# Nanobody design against a SnoaL-like domain-containing protein

This site poses the problem of holding a surface with few charges to pair with. On the target, a SnoaL-like domain-containing protein from the Terrabacteria group, a helical stretch rich in glycine, alanine and serine leaves backbone exposed among nonpolar side chains and loops. The binder is a nanobody (VHH). All structures and binding effects here are computational predictions, with no experimental measurement behind them.

Target sequence: MQNAEIFRTYLARFTSGDREGAAELLTEDFRFHGPMLQSEGKAAFLEGSAGLCPIMRGADVHRQWEAGDEVCSIYDFKIETSAGVSSIAMAEWTTFRDGKLAAARLIFDTAAMSALQPST

Starting nanobody: QVQLVESGGGLVQVGGSLRLSCVVSGSVSIILLMGWYRQAPGKRREMVADINFIDKATYAGSVKGRFTISRDNAKKTSYLQMNNVKPEDTGVYYCRLVQGRLYWGQGTQVTVSS

Modelled complex:
Amino acid sequence: MQNAEIFRTYLARFTSGDREGAAELLTEDFRFHGPMLQSEGKAAFLEGSAGLCPIMRGADVHRQWEAGDEVCSIYDFKIETSAGVSSIAMAEWTTFRDGKLAAARLIFDTAAMSALQPST
Amino acid sequence: QVQLVESGGGLVQVGGSLRLSCVVSGSVSIILLMGWYRQAPGKRREMVADINFIDKATYAGSVKGRFTISRDNAKKTSYLQMNNVKPEDTGVYYCRLVQGRLYWGQGTQVTVSS
């Protein structure tokens, strides 16, 4: 499961704020589509996700499936809020090219994210 | 269609204060990030401040302690309060939005005079 290991490495780097290390595992044309961000190109993805850096507290990967150039991962994404660390369940479908992530489709319940926002 | 409209730019004296506003119009779900960037003549556009969907703010070192970013979810507006401005704060200030895609405002000029 070589690509599945690359995803886990990428996710650990991304969620610890290692932006350069995470970027090394993305293709230049990396495409990302999730409920809160849709980006074309590595630079746009890194810029669009930068606001998460101060609040990310890692991820716990539970299951992965690999078939050819594709990996599907089920993990808990951890976010620090004023009420403590919250976990959001995520499914991420990634496509690889030459040992790097070329595309990702992220799926999660946006209501769980909305619940973390301050009132008013 | 999502659109950003900046306002509040203009001329300000060194040591003075100015408040920029960015109003988001169009269909809006969770706004992942609102931010302000600036571009001085002859320089690259650089981040000034951003505020994420749980109101955690991040600042460039050159403005920390002098500028404050905030947002009003009901008005779909972000604010940049610029205090104790310096000549190096002169530039065009752009609102930046992450809501699904990444969006830029048209920019508002801030000129700091002595």

Numbering is sequential along each chain rather than by an antibody scheme. Mutations are always in the binder. Each candidate is made from, and compared with, the working design, meaning the best so far.

At the start, the binder's CDR1 lies against the target's Met36, while CDR2 reaches from the target's Gly51 to its Pro118. CDR3 meets the target's Glu47 and Gly48 and pairs backbones with its Met36 and Gln38.

(1) Once T58Y, V98T and L102I are in the sequence, predicted affinity is much lower. In CDR3, Val98 and Leu102 both rest on the target's Gly48, and Leu102 also on Glu47; Thr58 in CDR2 only grazes the target's Pro54. The candidate has no reliable pose, so its contacts are unknown. A hydroxyl at 98 or altered branching at 102 may suit this helix poorly. The starting design stays.

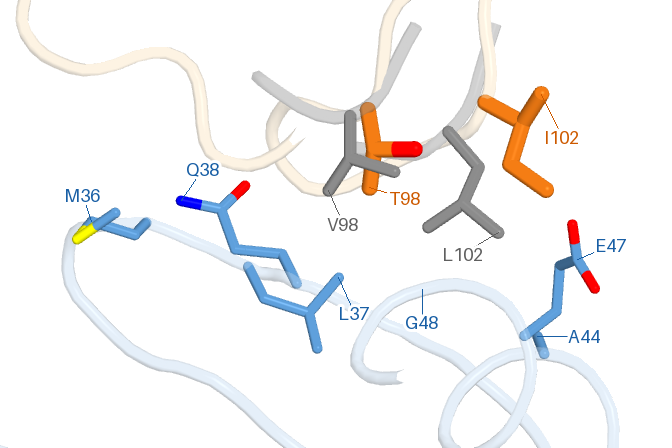
L102I and V98T near the target's Leu37, Glu47 and Gly48, with old side chains gray, new ones orange and target residues blue. These views use one predicted model apiece and draw its polar contacts as dashes; the text follows the consensus of the predictions, so the two can differ.

(2) As a result of T58L, V98T and R101D, much of the predicted affinity is lost, and the mutations are dropped. Arg101 in CDR3 hardly reaches the target's Gln38, and aspartate reverses its charge. No pose is dependable. V98T is shared with candidate 1, which makes it a suspect without isolating it.

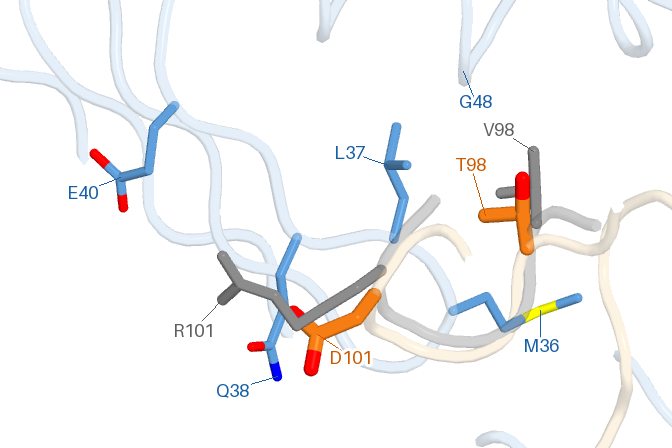
V98T and R101D beside the target's Gln38, Glu40 and Gly48.

(3) Once the T58Y, G100V variant is adopted, the binder is predicted to bind far more loosely. Gly100 in CDR3 makes the backbone hydrogen bonds to the target's Met36 and Gln38. Valine restricts that backbone and tyrosine adds bulk to CDR2, but without a credible pose neither can be blamed. The starting design stands.

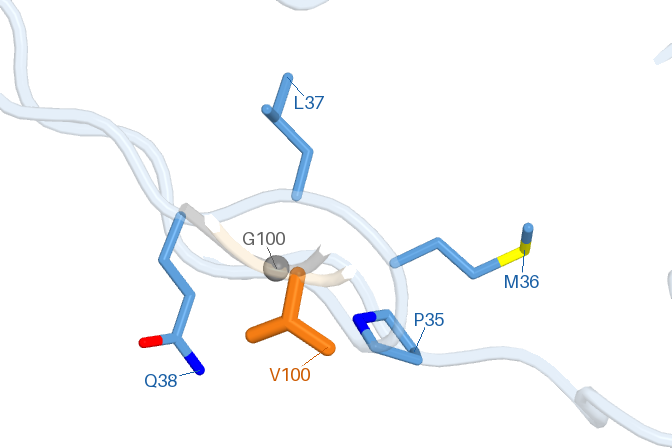
G100V beside the target's Met36, Leu37 and Gln38.

(4) With I30F and R101N, the binder is predicted to grip the target better. Ile30 in CDR1 lies on the target's Met36, Met113 and Ser114; Phe30 keeps Met36 and Ser114 and exchanges Met113 for Gln117. Asn101, like the arginine, only brushes the target's Gln38. The broad ring plausibly covers this patch well, though the mutations are not separated. The gain comes even though the binder's Leu32 and Phe53 leave Met36, and Leu32 also leaves the target's Leu52. Both mutations enter the working design.

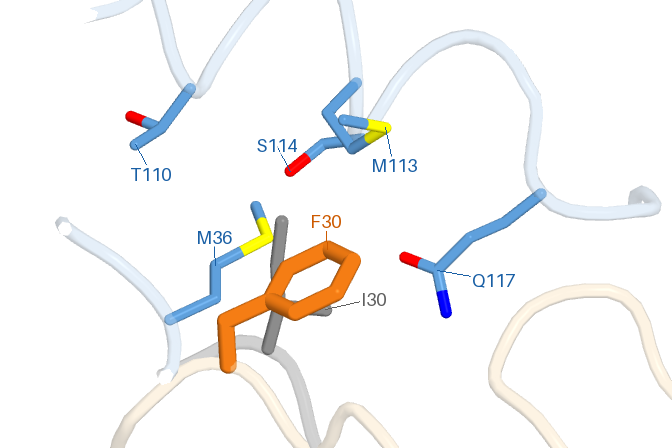
I30F among the target's Met36, Met113, Ser114 and Gln117.

(5) Once V98T and G100V are in the sequence, computed affinity is much lower. Residue 98 skims the target's Met36, Leu37 and Gly48 both before and after. Val100 keeps the backbone hydrogen bonds and adds packing against the target's Gln38. These contacts do not explain the loss, although V98T is again involved. Neither mutation is kept.

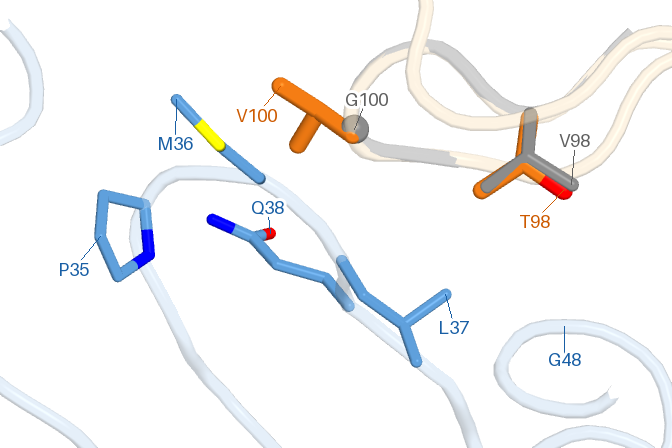
G100V and V98T near the target's Met36, Gln38 and Gly48.

(6) As a result of N52Y and G100I, predicted affinity falls steeply, and both are discarded. Asn52 in CDR2 sits against the target's Gly51 and hydrogen-bonds to its backbone. Tyrosine probably cannot reproduce that short-range bond, and isoleucine enlarges residue 100 at the same time. The model finds no trustworthy pose.

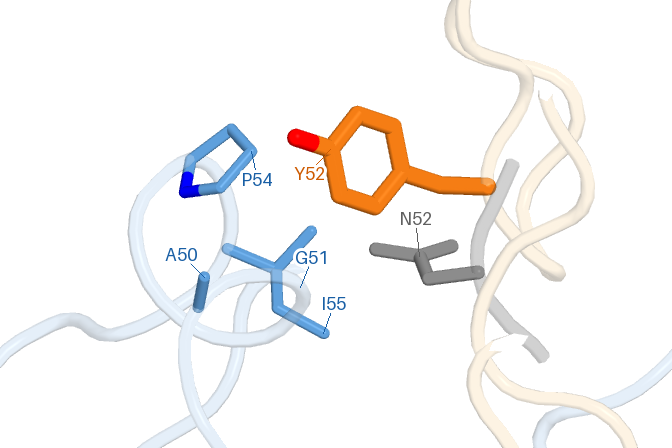
N52Y beside the target's Gly51, Pro54 and Ile55.

(7) Once the G100Y, L102N variant is adopted, modelled binding is far looser. A large ring arrives where CDR3 pairs with the target's backbone, and a polar amide replaces the leucine covering the target's Glu47 and Gly48. Either could unsettle the loop, and the pose is unresolved. The working design is unchanged.

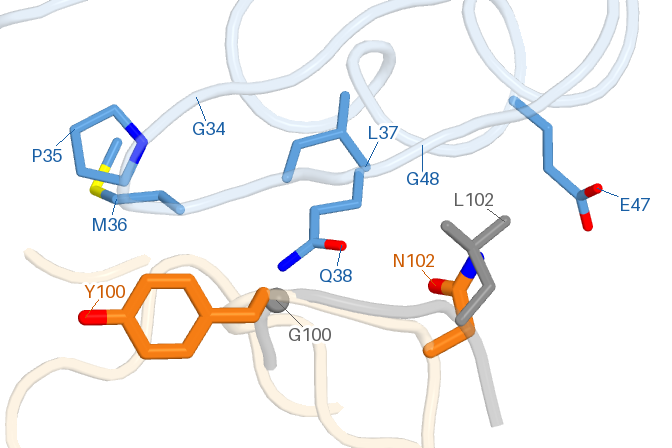
G100Y and L102N near the target's Met36, Gln38, Glu47 and Gly48.

(8) With N52H and D55W, the binder's predicted grip is much worse. Asp55 in CDR2 is by now only marginally in touch with the target's Pro118, so it has little direct contact to lose. Histidine can donate a hydrogen bond, but perhaps not with the geometry that Asn52 offers the target's Gly51. No firm pose emerges, and the pair is set aside.

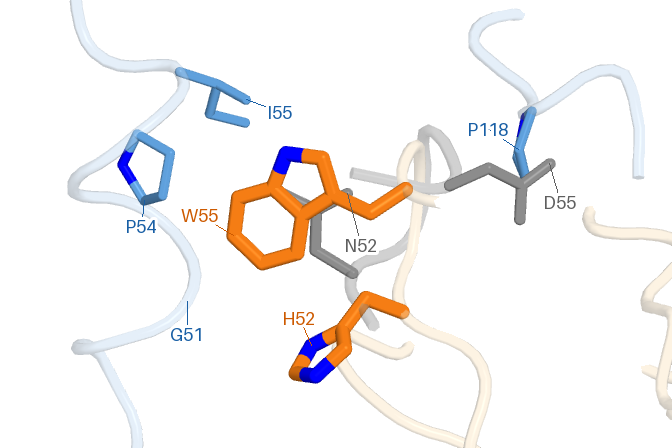
D55W and N52H near the target's Gly51, Ile55 and Pro118.

(9) Once N52S and L102Y are in the sequence, expected affinity is far lower, so neither is retained. Serine may be too short to reach the target's Gly51 backbone, and tyrosine too bulky for leucine's place on Glu47 and Gly48. The pose is uncertain. Larger and smaller replacements for Asn52 have now fared badly, though always alongside another mutation.

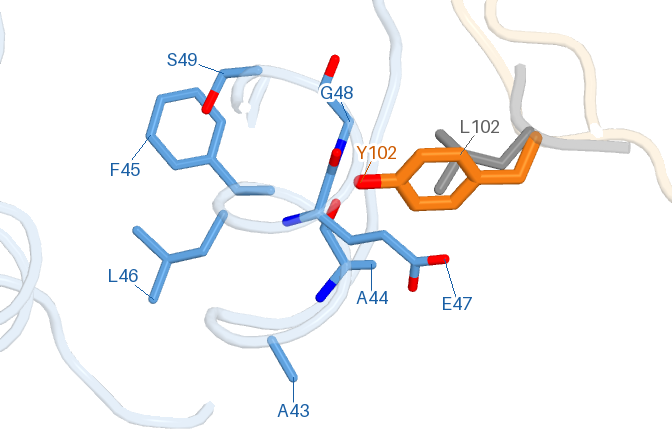
L102Y, laid onto the earlier design's pose, near the target's Ala44, Glu47 and Gly48.

(10) As a result of L32K and F53M, a large share of computed affinity is lost. Leu32 in CDR1 lightly touches the target's Met36, Gly48 and Leu52, unpromising surroundings for a charge. Phe53 in CDR2 packs against the target's Ile55, Met113 and Gln117, with a backbone hydrogen bond to Gln117; flexible methionine may fill that space less well. The candidate lacks a convincing pose and is dropped.

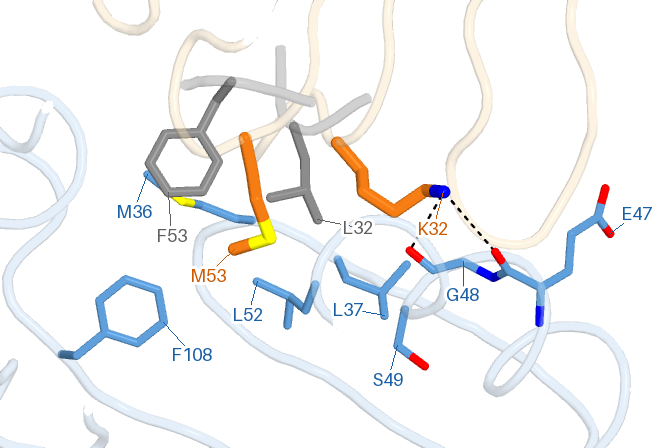
F53M and L32K, with the target's Met36, Gly48 and Leu52.

(11) Once the L33H, K56S, G100F variant is adopted, the binder is expected to bind far more loosely. Leu33 in CDR1 covers the target's Gly51, and Lys56 in CDR2 lies along its Pro54 and Ile55. Histidine and serine offer less nonpolar surface there, while phenylalanine could crowd CDR3. With no settled pose, the causes stay entangled. None is carried forward.

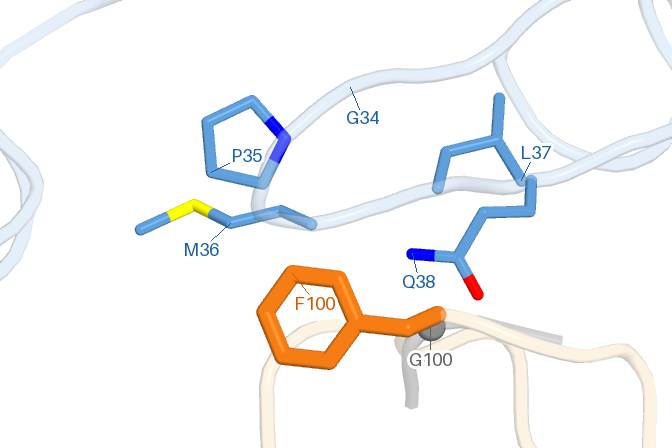
G100F, laid onto the earlier design's pose, beside the target's Pro35, Met36 and Gln38.

(12) With F53T and I54Q, the modelled grip is much worse. Ile54 in CDR2 nestles against the target's Ile55, Thr81 and Leu116, next to the patch under Phe53. Making both binder residues polar likely weakens this hydrophobic cluster, though no reliable pose is available to show it. The working design stays.

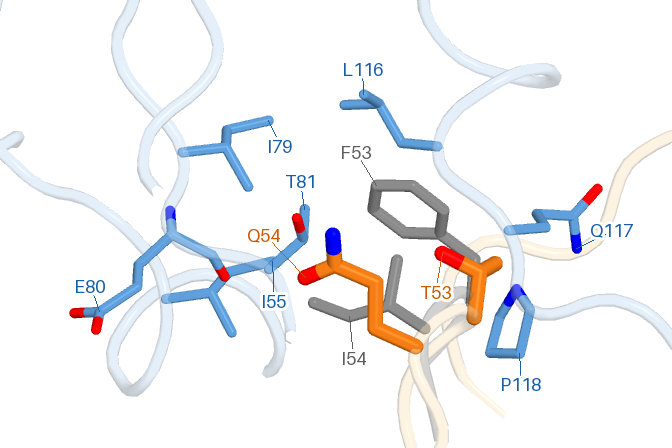
F53T and I54Q, laid onto the earlier design's pose, near the target's Ile55, Thr81, Leu116 and Gln117.

(13) Once F30N and G100Q are in the sequence, predicted affinity is much lower. Asn30 keeps the target's Met36 but trades Ser114 and Gln117 for Thr110. Gln100 preserves the backbone pairing and packs against the target's Gln38. The binder's Leu32 regains the target's Met36 and Leu52, while Leu102 shifts from Glu47 and Gly48 to Leu37. Losing the ring and displacing Leu102 may outweigh the added contacts. Both mutations are discarded.

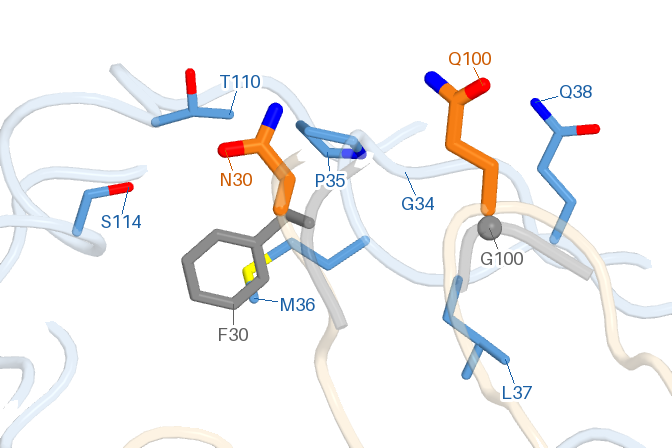
F30N and G100Q near the target's Met36, Gln38, Thr110 and Ser114.

(14) As a result of F30Y and F53Y, computed affinity drops sharply, and the phenylalanines stay. Each ring gains only a hydroxyl, yet no dependable pose remains. Both rings lie against methionines of the target, Met36 and Met113 respectively, so at least one may have no room or partner for a polar tip.

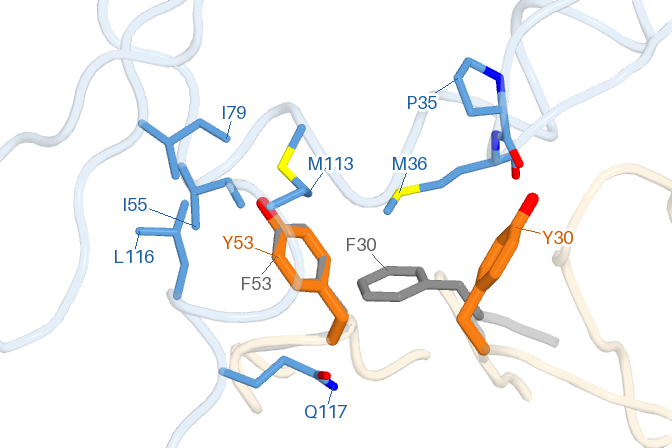
F53Y and F30Y, laid onto the earlier design's pose, near the target's Met36, Ile55, Met113 and Gln117.

(15) Once the I54V, T58S, L102D variant is adopted, predicted binding is far looser. Valine shortens the side chain reaching the target's Ile55, Thr81 and Leu116, and serine trims a marginal contact with its Pro54. Aspartate puts a negative charge beside the target's Glu47, a plausible source of repulsion. The pose is undetermined, and the candidate is set aside.

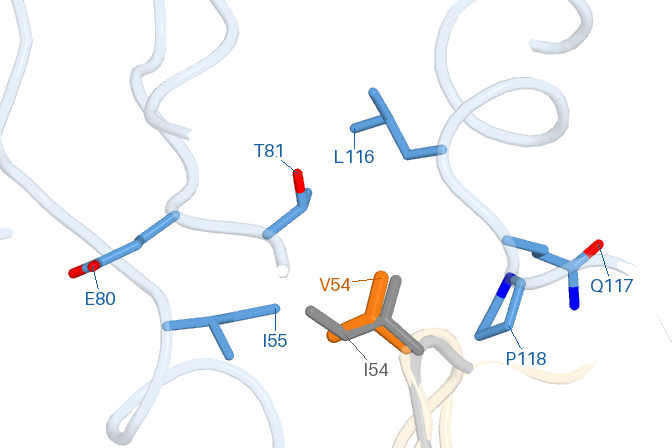
I54V, laid onto the earlier design's pose, near the target's Ile55, Thr81 and Leu116.

(16) With K56V, T58Y and G100V, the binder is predicted to grip the target better. Val56 keeps lysine's contacts with the target's Pro54 and Ile55 without the charge. Tyr58 spreads over the target's Ala50, Gly51, Cys53 and Pro54, where threonine hardly touched. Val100 retains the backbone pairing and adds packing on the target's Gln38.

Elsewhere, the binder's Leu32 and Leu33 pick up the target's Leu52 and Ser49, respectively, while Phe53 slips off Ile55. The binder's Arg96 loses its salt bridge to the target's Glu47, and framework Tyr37 moves its hydrogen bond to that residue's backbone. Broader nonpolar coverage may explain the gain. T58Y and G100V fared badly together in candidate 3, so their value appears to depend on K56V, I30F or R101N. All three new mutations join the working design.

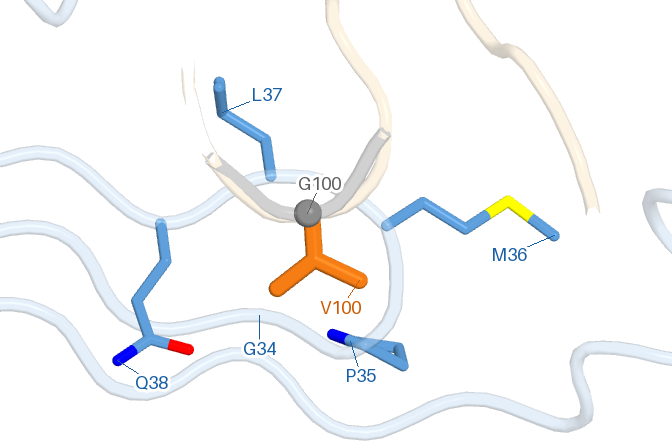
G100V against the target's Met36, Leu37 and Gln38.

(17) Once I54L and R96H are in the sequence, predicted affinity is higher. Leu54 keeps the target's Ile55, Thr81 and Leu116 and exchanges Pro118 for Gln117, which the binder's Phe30 releases. In CDR3, His96 scarcely reaches the target's Glu47, giving up arginine's hydrogen bond to its backbone. Leucine may fit the cluster better, but the contacts do not settle which mutation helps. Both are carried forward.

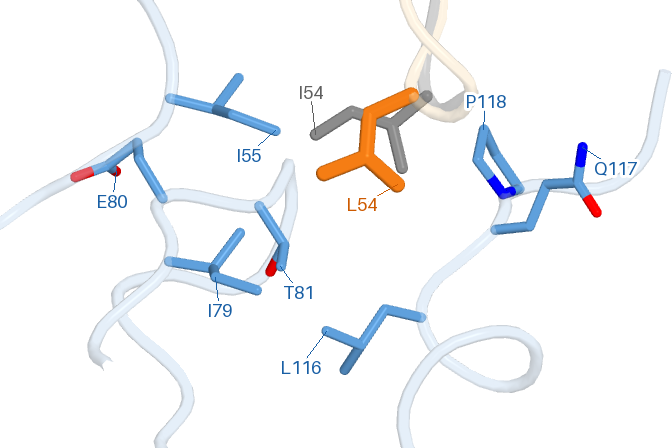
I54L among the target's Ile55, Thr81, Leu116 and Gln117.

(18) As a result of F53I and Y58F, much of the expected affinity is lost. Isoleucine removes the ring lying on the target's Ile55, Met113 and Gln117, and phenylalanine removes the hydroxyl from the ring over its Ala50 and Pro54. No pose is convincing. Hydrophobicity alone may not suffice at 53, though Y58F could also contribute. Neither is kept.

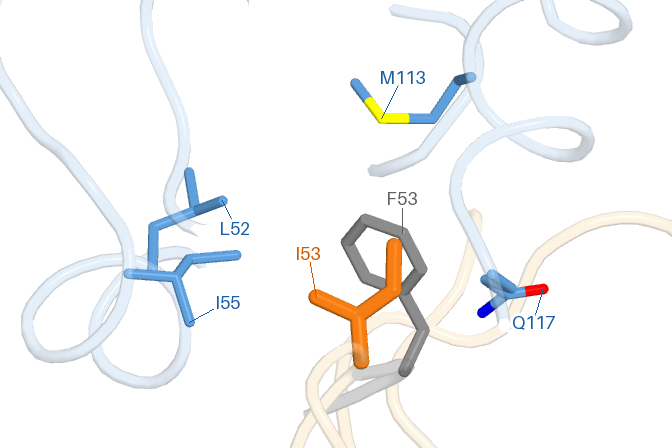
F53I near the target's Leu52, Ile55, Met113 and Gln117.

(19) Once the F30E, D50F, V98F variant is adopted, the binder is predicted to bind far more loosely. Glutamate brings charge to the target's Met36 and Ser114. Replacing Asp50 in CDR2 removes a hydrogen bond to the target's Gly51 backbone, and a ring at 98 may crowd its Gly48. No reliable pose distinguishes these possibilities, and the candidate is dropped.

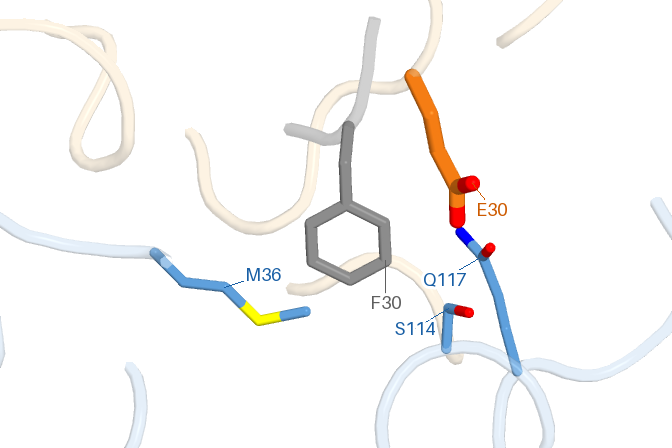
F30E, laid onto the earlier design's pose, near the target's Met36, Ser114 and Gln117.

The best design overall is candidate 17, which carries I30F, I54L, K56V, T58Y, R96H, G100V and R101N. Its modelled interface is confident, and it is predicted to bind far better than the starting nanobody.

Final sequence: QVQLVESGGGLVQVGGSLRLSCVVSGSVSFILLMGWYRQAPGKRREMVADINFLDVAYYAGSVKGRFTISRDNAKKTSYLQMNNVKPEDTGVYYCHLVQVNLYWGQGTQVTVSS

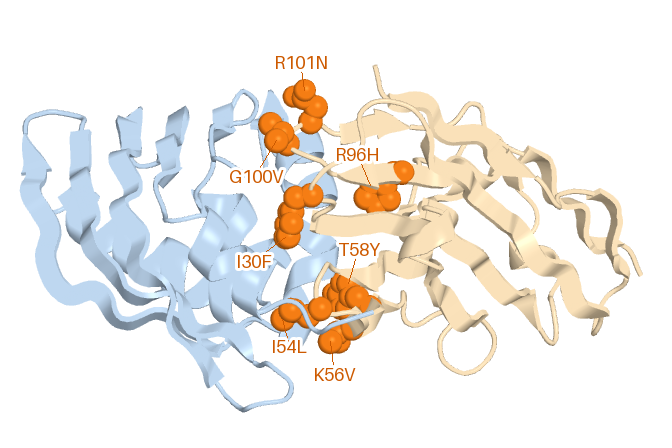
The whole final complex, with the target pale blue, the binder pale orange and side chains that differ from the start as orange spheres.

## What the target wants from a binder

The predictions favor nonpolar coverage around a few backbone hydrogen bonds, although no mutation is tested alone. Phenylalanines at binder positions 30 and 53 cover the target's Met36, Ile55, Met113 and Gln117, with leucine at 54 reaching Thr81 and Leu116. Along the target's helix, the favored binder residues are Leu32, Leu33, Val98 and Leu102, together with the combination of Val56 and Tyr58.

The binder's Asp50 and Asn52 bond to the target's Gly51 backbone. Residue 100 pairs with the backbone of the target's Met36 and Gln38, and accepts valine in the right context. The target's Glu47 forms a salt bridge with framework Arg45 and rests against the binder's Tyr37 and Trp104, while arginine at 96 appears dispensable.

The predictions argue against polar or charged replacements at binder positions 30, 32, 33, 54, 98 and 102, against side chains larger than valine at 100, and against replacing Asn52 or Phe53. They also favor judging mutations in combination, since a pair that fares badly in one sequence can be part of an improvement in another.